The target is a Tctex-1 family protein from Parabasalia: MSAPKFETDAVRSITDQSIQSTLNNQVYDHSAVNKWSSEILEMTLRTLCERFPAYKFVSQCLILQKAGGGLHVSSSCYWDSNSDGMVTVRWENESMHCIVSIYGLAVQ

The starting binder is a nanobody (VHH): QVQLVQSGGGLVQAGGSLRLSCAASVRTYSEHLMGWYRQAPGKQRELVADINYRGMKDYADSGKGRFTISRDNAKNTVYLQMNRLKPEDTAVYYCHAIGFGETFKMAWGQGTQVTVSS

Co-folded model of the target and the binder:
Amino acid sequence: MSAPKFETDAVRSITDQSIQSTLNNQVYDHSAVNKWSSEILEMTLRTLCERFPAYKFVSQCLILQKAGGGLHVSSSCYWDSNSDGMVTVRWENESMHCIVSIYGLAVQ
Amino acid sequence: QVQLVQSGGGLVQAGGSLRLSCAASVRTYSEHLMGWYRQAPGKQRELVADINYRGMKDYADSGKGRFTISRDNAKNTVYLQMNRLKPEDTAVYYCHAIGFGETFKMAWGQGTQVTVSS
Repeated sequence: MSAPKFETDAVRSITDQSIQSTLNNQVYDHSAVNKWSSEILEMTLRTLCERFPAYKFVSQCLILQKAGGGLHVSSSCYWDSNSDGMVTVRWENESMHCIVSIYGLAVQ
Repeated sequence: QVQLVQSGGGLVQAGGSLRLSCAASVRTYSEHLMGWYRQAPGKQRELVADINYRGMKDYADSGKGRFTISRDNAKNTVYLQMNRLKPEDTAVYYCHAIGFGETFKMAWGQGTQVTVSS
């Protein structure tokens, strides 16, 4: 009957929760960032795939130490704008930024 | 395993209201996404509402405008206020909590019956 709809608010809420659960009370630690990013993405994607089985998800996590430098990140998608979507979640504490992008593509 | 203690529910006439409560028994309650699913006989379990640690809320279309989810972090409790209830809201309502980490992944309450008579 209907094509699935990308639930932007739900994806943002789940992603924000997983970042918080992993990084809250942590101080930037270069030896830990690979583990942190993997945990954030695994928990986020596992929850999203269970909740939205009509979607495939692609994700990316950046963890940056606050050091005053700039960062530019961009993406472009050629897809079905009626059903596919993306969200970027920004999180920070005193020592670091975390930026997670989630892309959802509806599949049949 | 996290224990989720549900309360509320019962029988109510159409147009009435009920408030569901769900208390979590873990120290890291503020790190959980919490909310409710429901399952009517012969139907798949469906989301009703949830709320994350920051208070970001998500509502299913079926209850949007009638249901309100809220969170009391001091009591490790979430509430679902259901107003203007309809017979199609009749279902078993399950509290859920999603923890991100190795000690907790997903927990379900045992369910509470909500019955809306016409």

Residues are numbered sequentially along each chain, not by an antibody scheme. All structures and binding outcomes here are predicted from models of the complex, not measured.

The site is mostly helical, taking in the target's stretch from D9 to S21 and a second patch at M43, T47 and R51. In the starting complex, binder N52, Y53, R54 and M56 of CDR2 gather around target D16, while D50 and D58 form salt bridges with target R51. From CDR3, F100 rests on target S21 and M43. Each mutant is compared with its parent, the best design up to that point.

## Mutant 1

M56L, D58Y and F104H together raise predicted affinity sharply. In CDR2, L56 keeps methionine's packing on target S13 and D16, reaches R12 and adds a backbone hydrogen bond to S13. Y58 gives up the salt bridge to target R51, but removes a negative charge near E7 and packs on E7, D9 and A10. In CDR3, where F104 had no stable contact, H104 lies against target M43 and hydrogen-bonds to R46 and T47. Binder F100 also reaches target I14.

Broader packing and less repulsion are plausible causes, though no single mutation can be credited. This mutant becomes the parent.

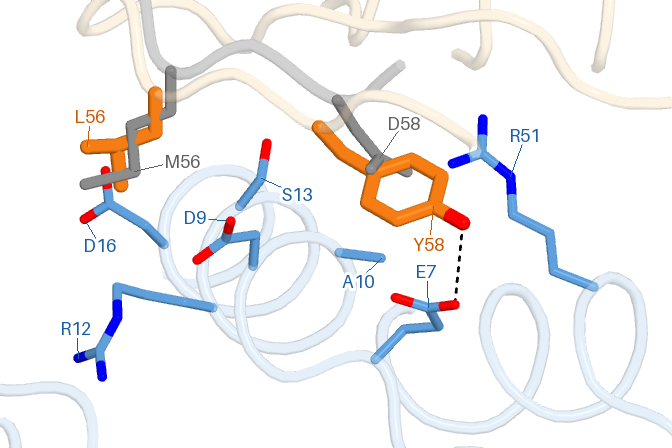
M56L and D58Y near target E7, S13, D16 and R51, with old side chains gray, new ones orange and target residues blue. The close-ups each come from a single predicted structure, whose polar contacts are dashed; the text counts only contacts that most of the models share.

## Mutant 2

With L33Y, I98E and G101L, predicted affinity falls steeply, and the model finds no reliable docking position. In the parent, L33 of CDR1 only grazes target S13, I14, Q17 and R51, while I98 and G101 of CDR3 brush T47/R51 and M43, respectively. Added bulk or a poorly accommodated charge could be responsible.

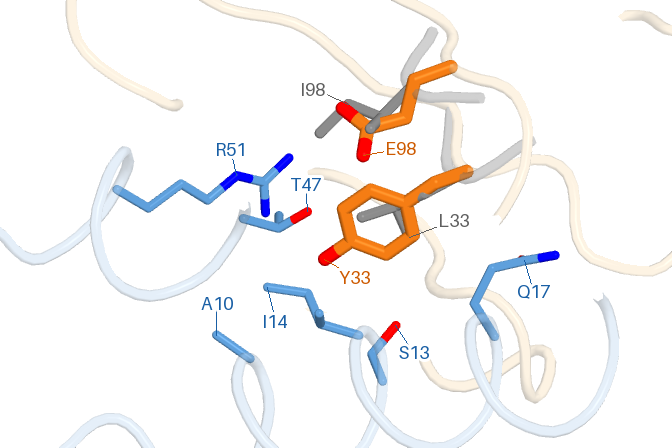
L33Y and I98E, laid onto the parent's pose, near target I14, Q17, T47 and R51.

## Mutant 3

G101S leaves predicted affinity essentially unchanged. This CDR3 position trades a glancing contact with target M43 for one with S21. A small side chain seems to fit without contributing, and the parent stays.

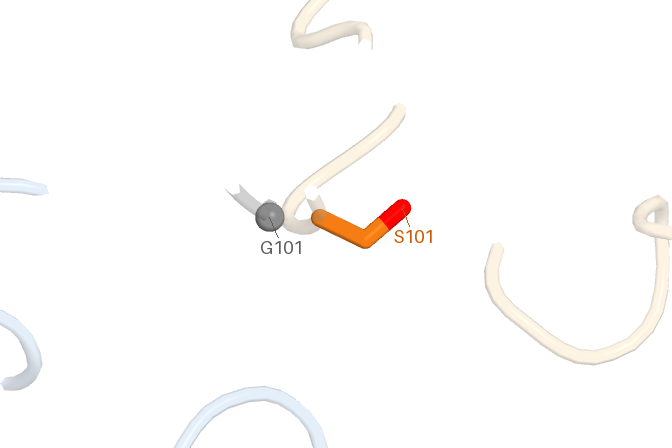
G101S, with no target residue close enough to draw.

## Mutant 4

L56V causes a large fall in predicted affinity, leaving no dependable pose. The parent's leucine covers target R12, S13 and D16 and bonds to S13 through its backbone. Valine is also hydrophobic, but it is shorter and branches at the β-carbon, so it probably cannot reproduce this fit.

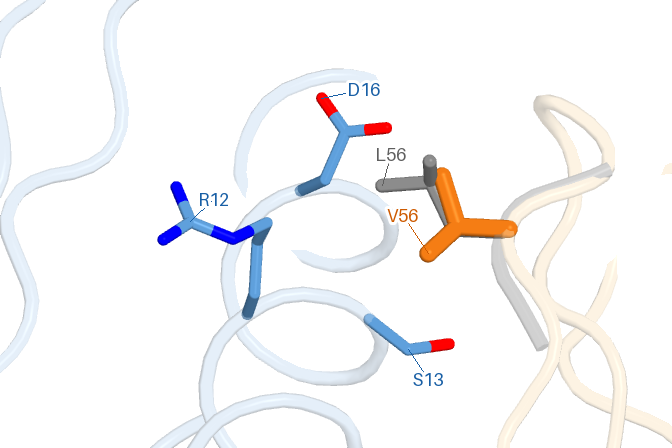
L56V, laid onto the parent's pose, beside target R12, S13 and D16.

## Mutant 5

Predicted affinity holds level with H104Y. Tyrosine makes no lasting target contact, losing histidine's packing on M43 and hydrogen bonds to R46 and T47. Those interactions apparently contribute little. The parent retains H104.

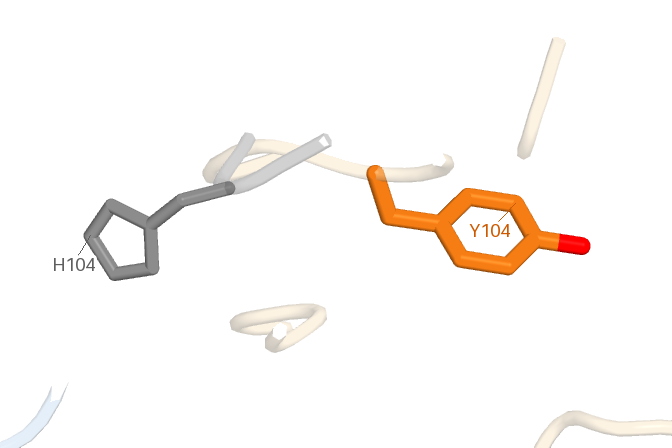
H104Y, with the parent laid onto the new pose and no target residue close enough to draw.

## Mutant 6

Y53G, K57I and T103S bring a clear rise in predicted affinity. Glycine sheds tyrosine's hydrogen bond to target D16 and its packing on D16, Q17 and Q20, but keeps the backbone bond to Q17. Neighboring binder R54 now packs on target D16 and Q20 and hydrogen-bonds to Q20. Position 57 still only skims target D9, and position 103 has no stable contact either way.

Removing the ring may let the arginine settle against the helix, although the three mutations are not separated. All three pass into the new parent.

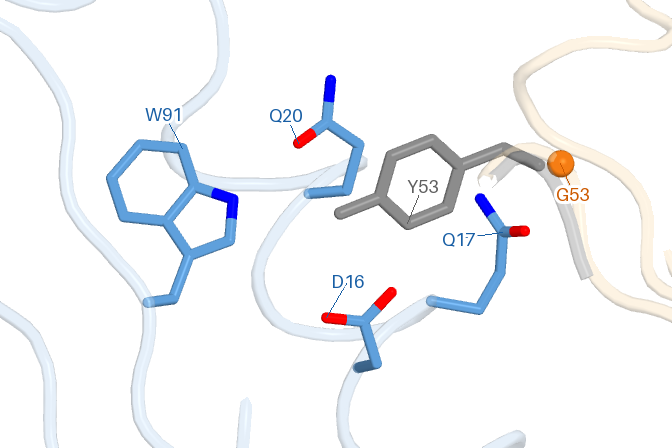
Y53G with target D16, Q17, Q20 and W91.

## Mutant 7

Combining D50T, L56I and I57V in CDR2 lowers predicted affinity greatly, and no convincing complex emerges. Threonine cannot replace the salt bridge from D50 to target R51. Isoleucine, like valine, puts a β-branch where L56 lies on target R12, S13 and D16. Either could explain the loss, while I57V alters only a marginal contact with target D9.

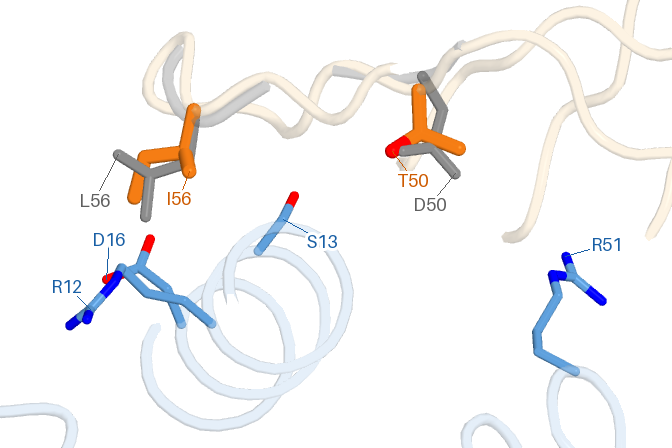
L56I and D50T near target R12, S13, D16 and R51.

## Mutant 8

Predicted affinity drops far below the parent's with R54K, L56R and G101T, and the pose becomes uncertain. Lysine retains the charge of R54 but lacks the flat guanidinium group that suits bonding to both target D16 and Q20. R56 would bring a positive charge near target R12, and T101 adds bulk beside target S21. Their separate effects are unknown.

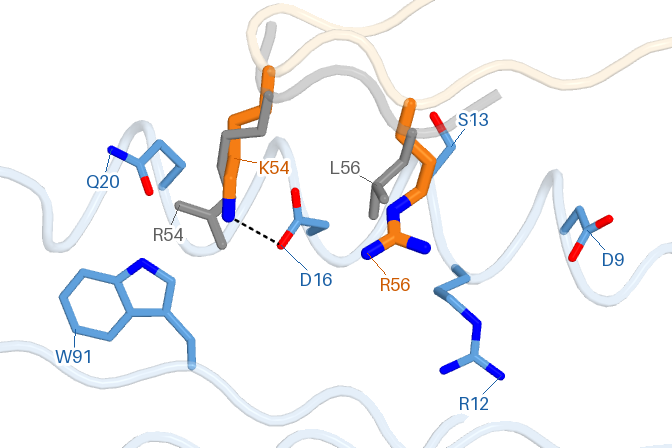
L56R and R54K near target R12, S13, D16 and Q20.

## Mutant 9

R54M alone produces a steep fall in predicted affinity. Methionine packs on target D16, Q17 and Q20, but the salt bridge to D16 and hydrogen bond to Q20 are gone. Binder L56 also loses its backbone bond to target S13. Packing alone appears unable to replace arginine's polar interactions.

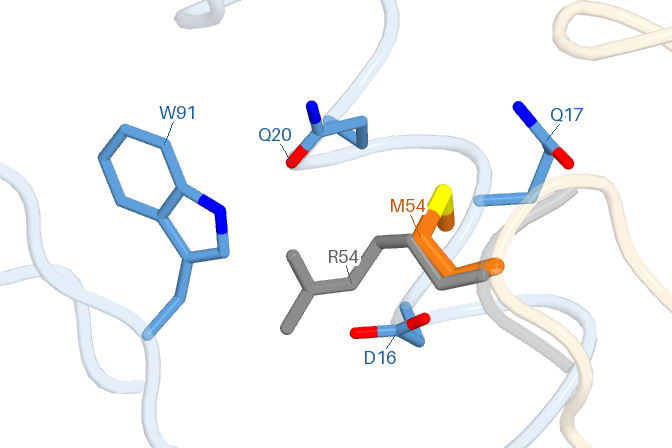
R54M against target D16, Q17 and Q20.

## Mutant 10

S30D makes no appreciable difference to predicted affinity. This CDR1 residue bonds to target Q17 through its backbone, which aspartate does just as serine did. The parent keeps serine.

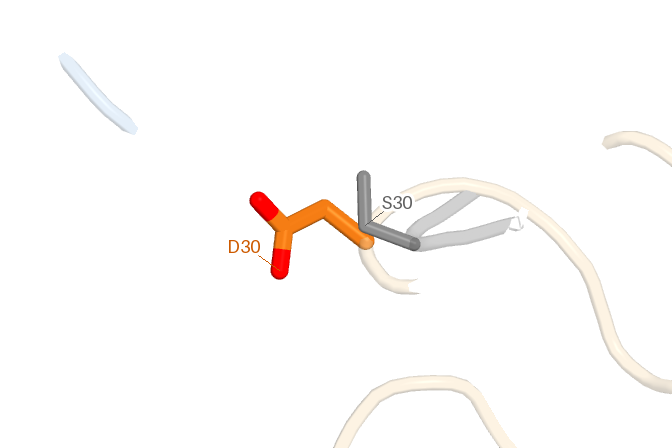
S30D, with no target residue near enough to show.

## Mutant 11

With E31D, predicted affinity stays about the same. Both acids in this CDR1 position only brush target Q17 and S21, so shortening the side chain has little to disturb. It is not carried forward.

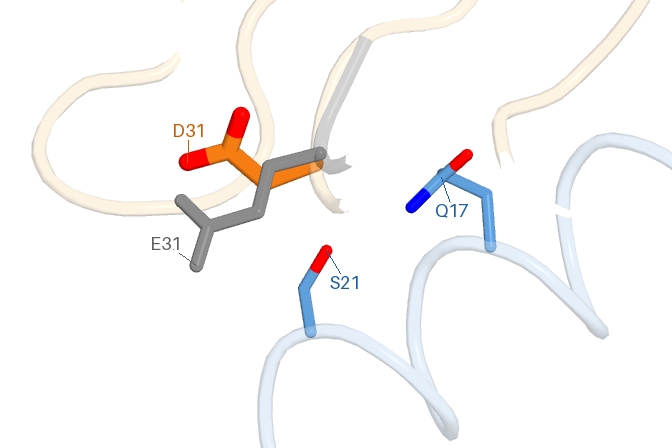
E31D near target Q17 and S21.

## Mutant 12

L56Y, Y58T and I98V send predicted affinity sharply down. Y56 still packs on target R12, S13 and D16 but loses the backbone bond to S13. T58 packs on target D9 and A10 and bonds to their backbone, but no longer reaches E7. V98 grazes target T47 and loses touch with R51.

Binder framework residues D61 and K64 also leave the like charges of target E7 and K5. The new bonds and reduced repulsion apparently fail to make up for a poorer CDR2 fit.

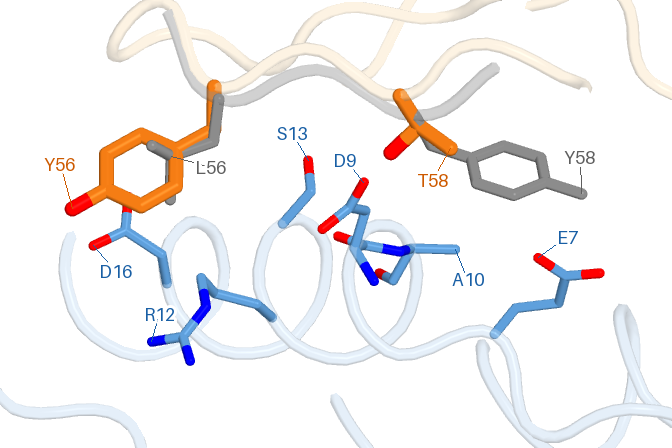
Y58T and L56Y along target E7, D9, A10, R12, S13 and D16.

## Mutant 13

A large fall in predicted affinity follows N52Y, H96Q and F100Y, with no trustworthy pose. In the parent, N52 hydrogen-bonds to target D16 and the S13 backbone, an arrangement a bulky ring is unlikely to preserve. F100 nestles among target I14, Q17, S18, M43 and T47, where an extra hydroxyl may not fit. H96 of CDR3 has only slight contact with target R51. The cause is not isolated.

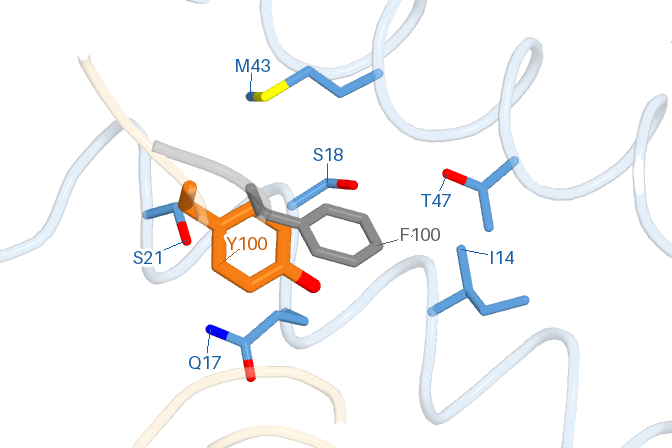
F100Y, laid onto the parent's pose, among target I14, Q17, S18, M43 and T47.

## Mutant 14

N52Y, I57T and H104V lower predicted affinity markedly, again without a credible complex. Valine cannot make the hydrogen bond from H104 to target R46, but losing it cost little in mutant 5, and I57 hardly meets target D9. Suspicion therefore falls on N52Y, shared with mutant 13, though it is never tested alone.

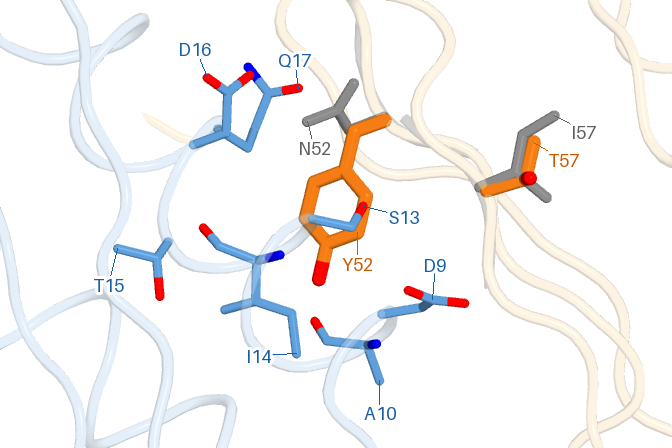
N52Y and I57T, laid onto the parent's pose, near target D9, S13, D16 and Q17.

## Mutant 15

H104L neither raises nor lowers predicted affinity noticeably. Leucine packs on target M43 in place of histidine's contacts with R46, and binder F100 loses target T47. Position 104 again looks tolerant, and the parent is unchanged.

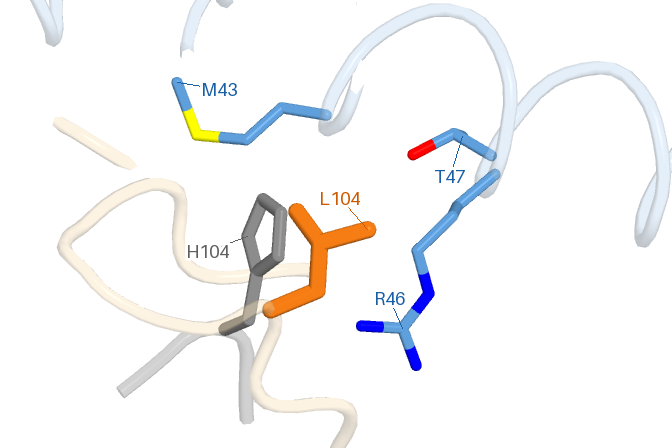
H104L near target M43, R46 and T47.

## Mutant 16

Predicted affinity rises clearly with H32Y. Both residues in this CDR1 position merely graze target Q17. Elsewhere, binder D61 no longer sits near the like charge of target E7, while F100 and H104 lose packing on target T47 and R46, respectively. These contacts do not readily explain the gain. This mutant becomes the parent.

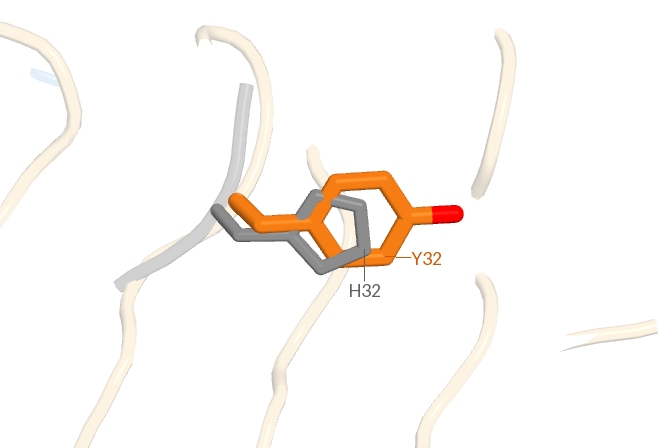
H32Y, with no target residue within drawing range.

## Mutant 17

F100S cuts predicted affinity severely. Phenylalanine lies against target I14, Q17, S18 and M43, whereas serine scarcely reaches S21 and M43. Binder H96 gains a hydrogen bond to target R51 and H104 packs on R46, but these do not compensate. The ring's buried nonpolar surface is probably a main anchor.

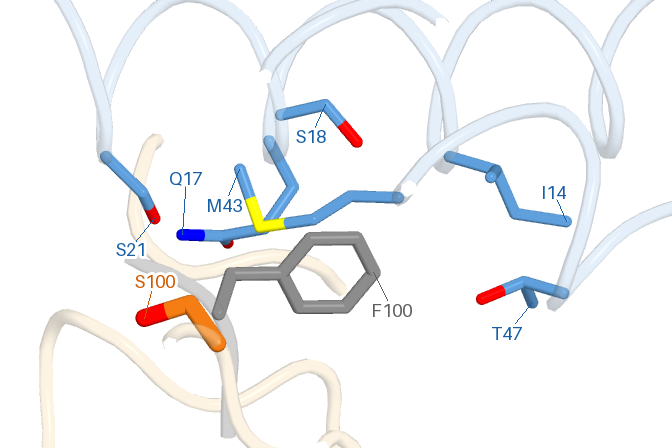
F100S among target I14, Q17, S18, S21 and M43.

## Mutant 18

Y29F, I57T and G101S leave predicted affinity where it was. Position 29 of CDR1 stays clear of the target, while 57 and 101 keep their faint contacts with target D9 and S21. Binder F100 regains target T47, and H104 packs against and bonds to R46, without evident benefit. The parent stands.

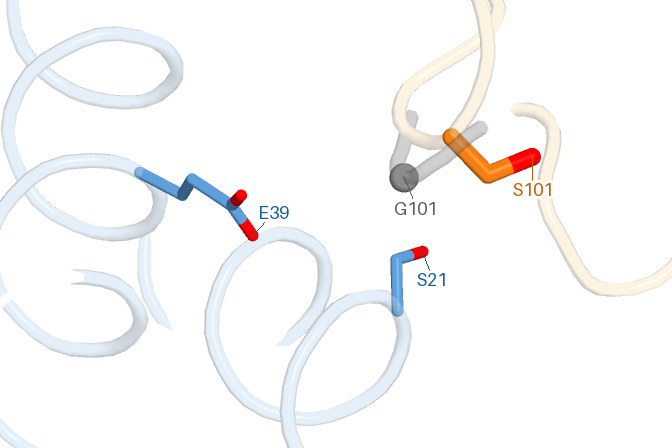
G101S near target S21 and E39.

## The resulting design

Mutant 16 is the best overall, carrying H32Y, Y53G, M56L, K57I, D58Y, T103S and F104H. Its interface is modeled with confidence, and its predicted affinity is far above that of the starting nanobody.

Its sequence is: QVQLVQSGGGLVQAGGSLRLSCAASVRTYSEYLMGWYRQAPGKQRELVADINGRGLIYYADSGKGRFTISRDNAKNTVYLQMNRLKPEDTAVYYCHAIGFGESHKMAWGQGTQVTVSS

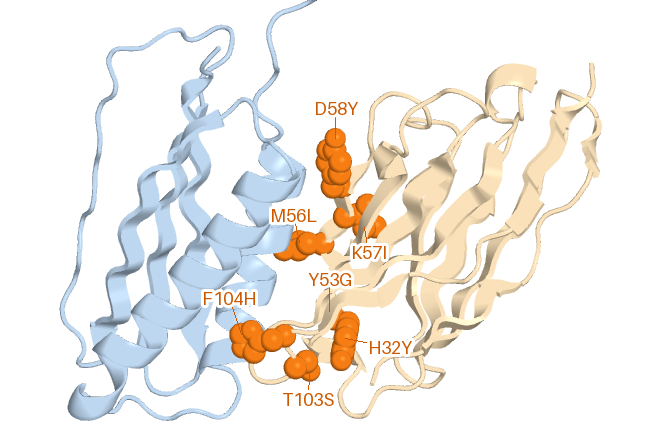
The final complex, with the target pale blue, the binder pale orange and side chains that differ from the start as orange spheres.

## What the target wants

The predictions favor a close CDR2 fit along the target's D9–Q20 stretch and an aromatic anchor from CDR3. Single mutations give the firmest support to three binder residues: arginine at 54 to bond with target D16 and Q20, leucine at 56 to lie on S13 and D16, and phenylalanine at 100 to pack among I14, Q17, S18 and M43. Tyrosine at 32 also helps, for unclear reasons.

Combined mutations suggest keeping binder N52 for its hydrogen bonds, D50 opposite target R51, a small residue at 53 beside the arginine, and tyrosine instead of an acid at 58 near target E7. Binder positions 29, 30, 31, 57, 101 and 104 tolerate some substitution.

The changes to avoid are a neutral replacement for R54, a β-branched residue at 56, loss of the F100 ring and, probably, bulk at 52. Extra hydrogen bonds at the rim do not make up for weakening this core in the models.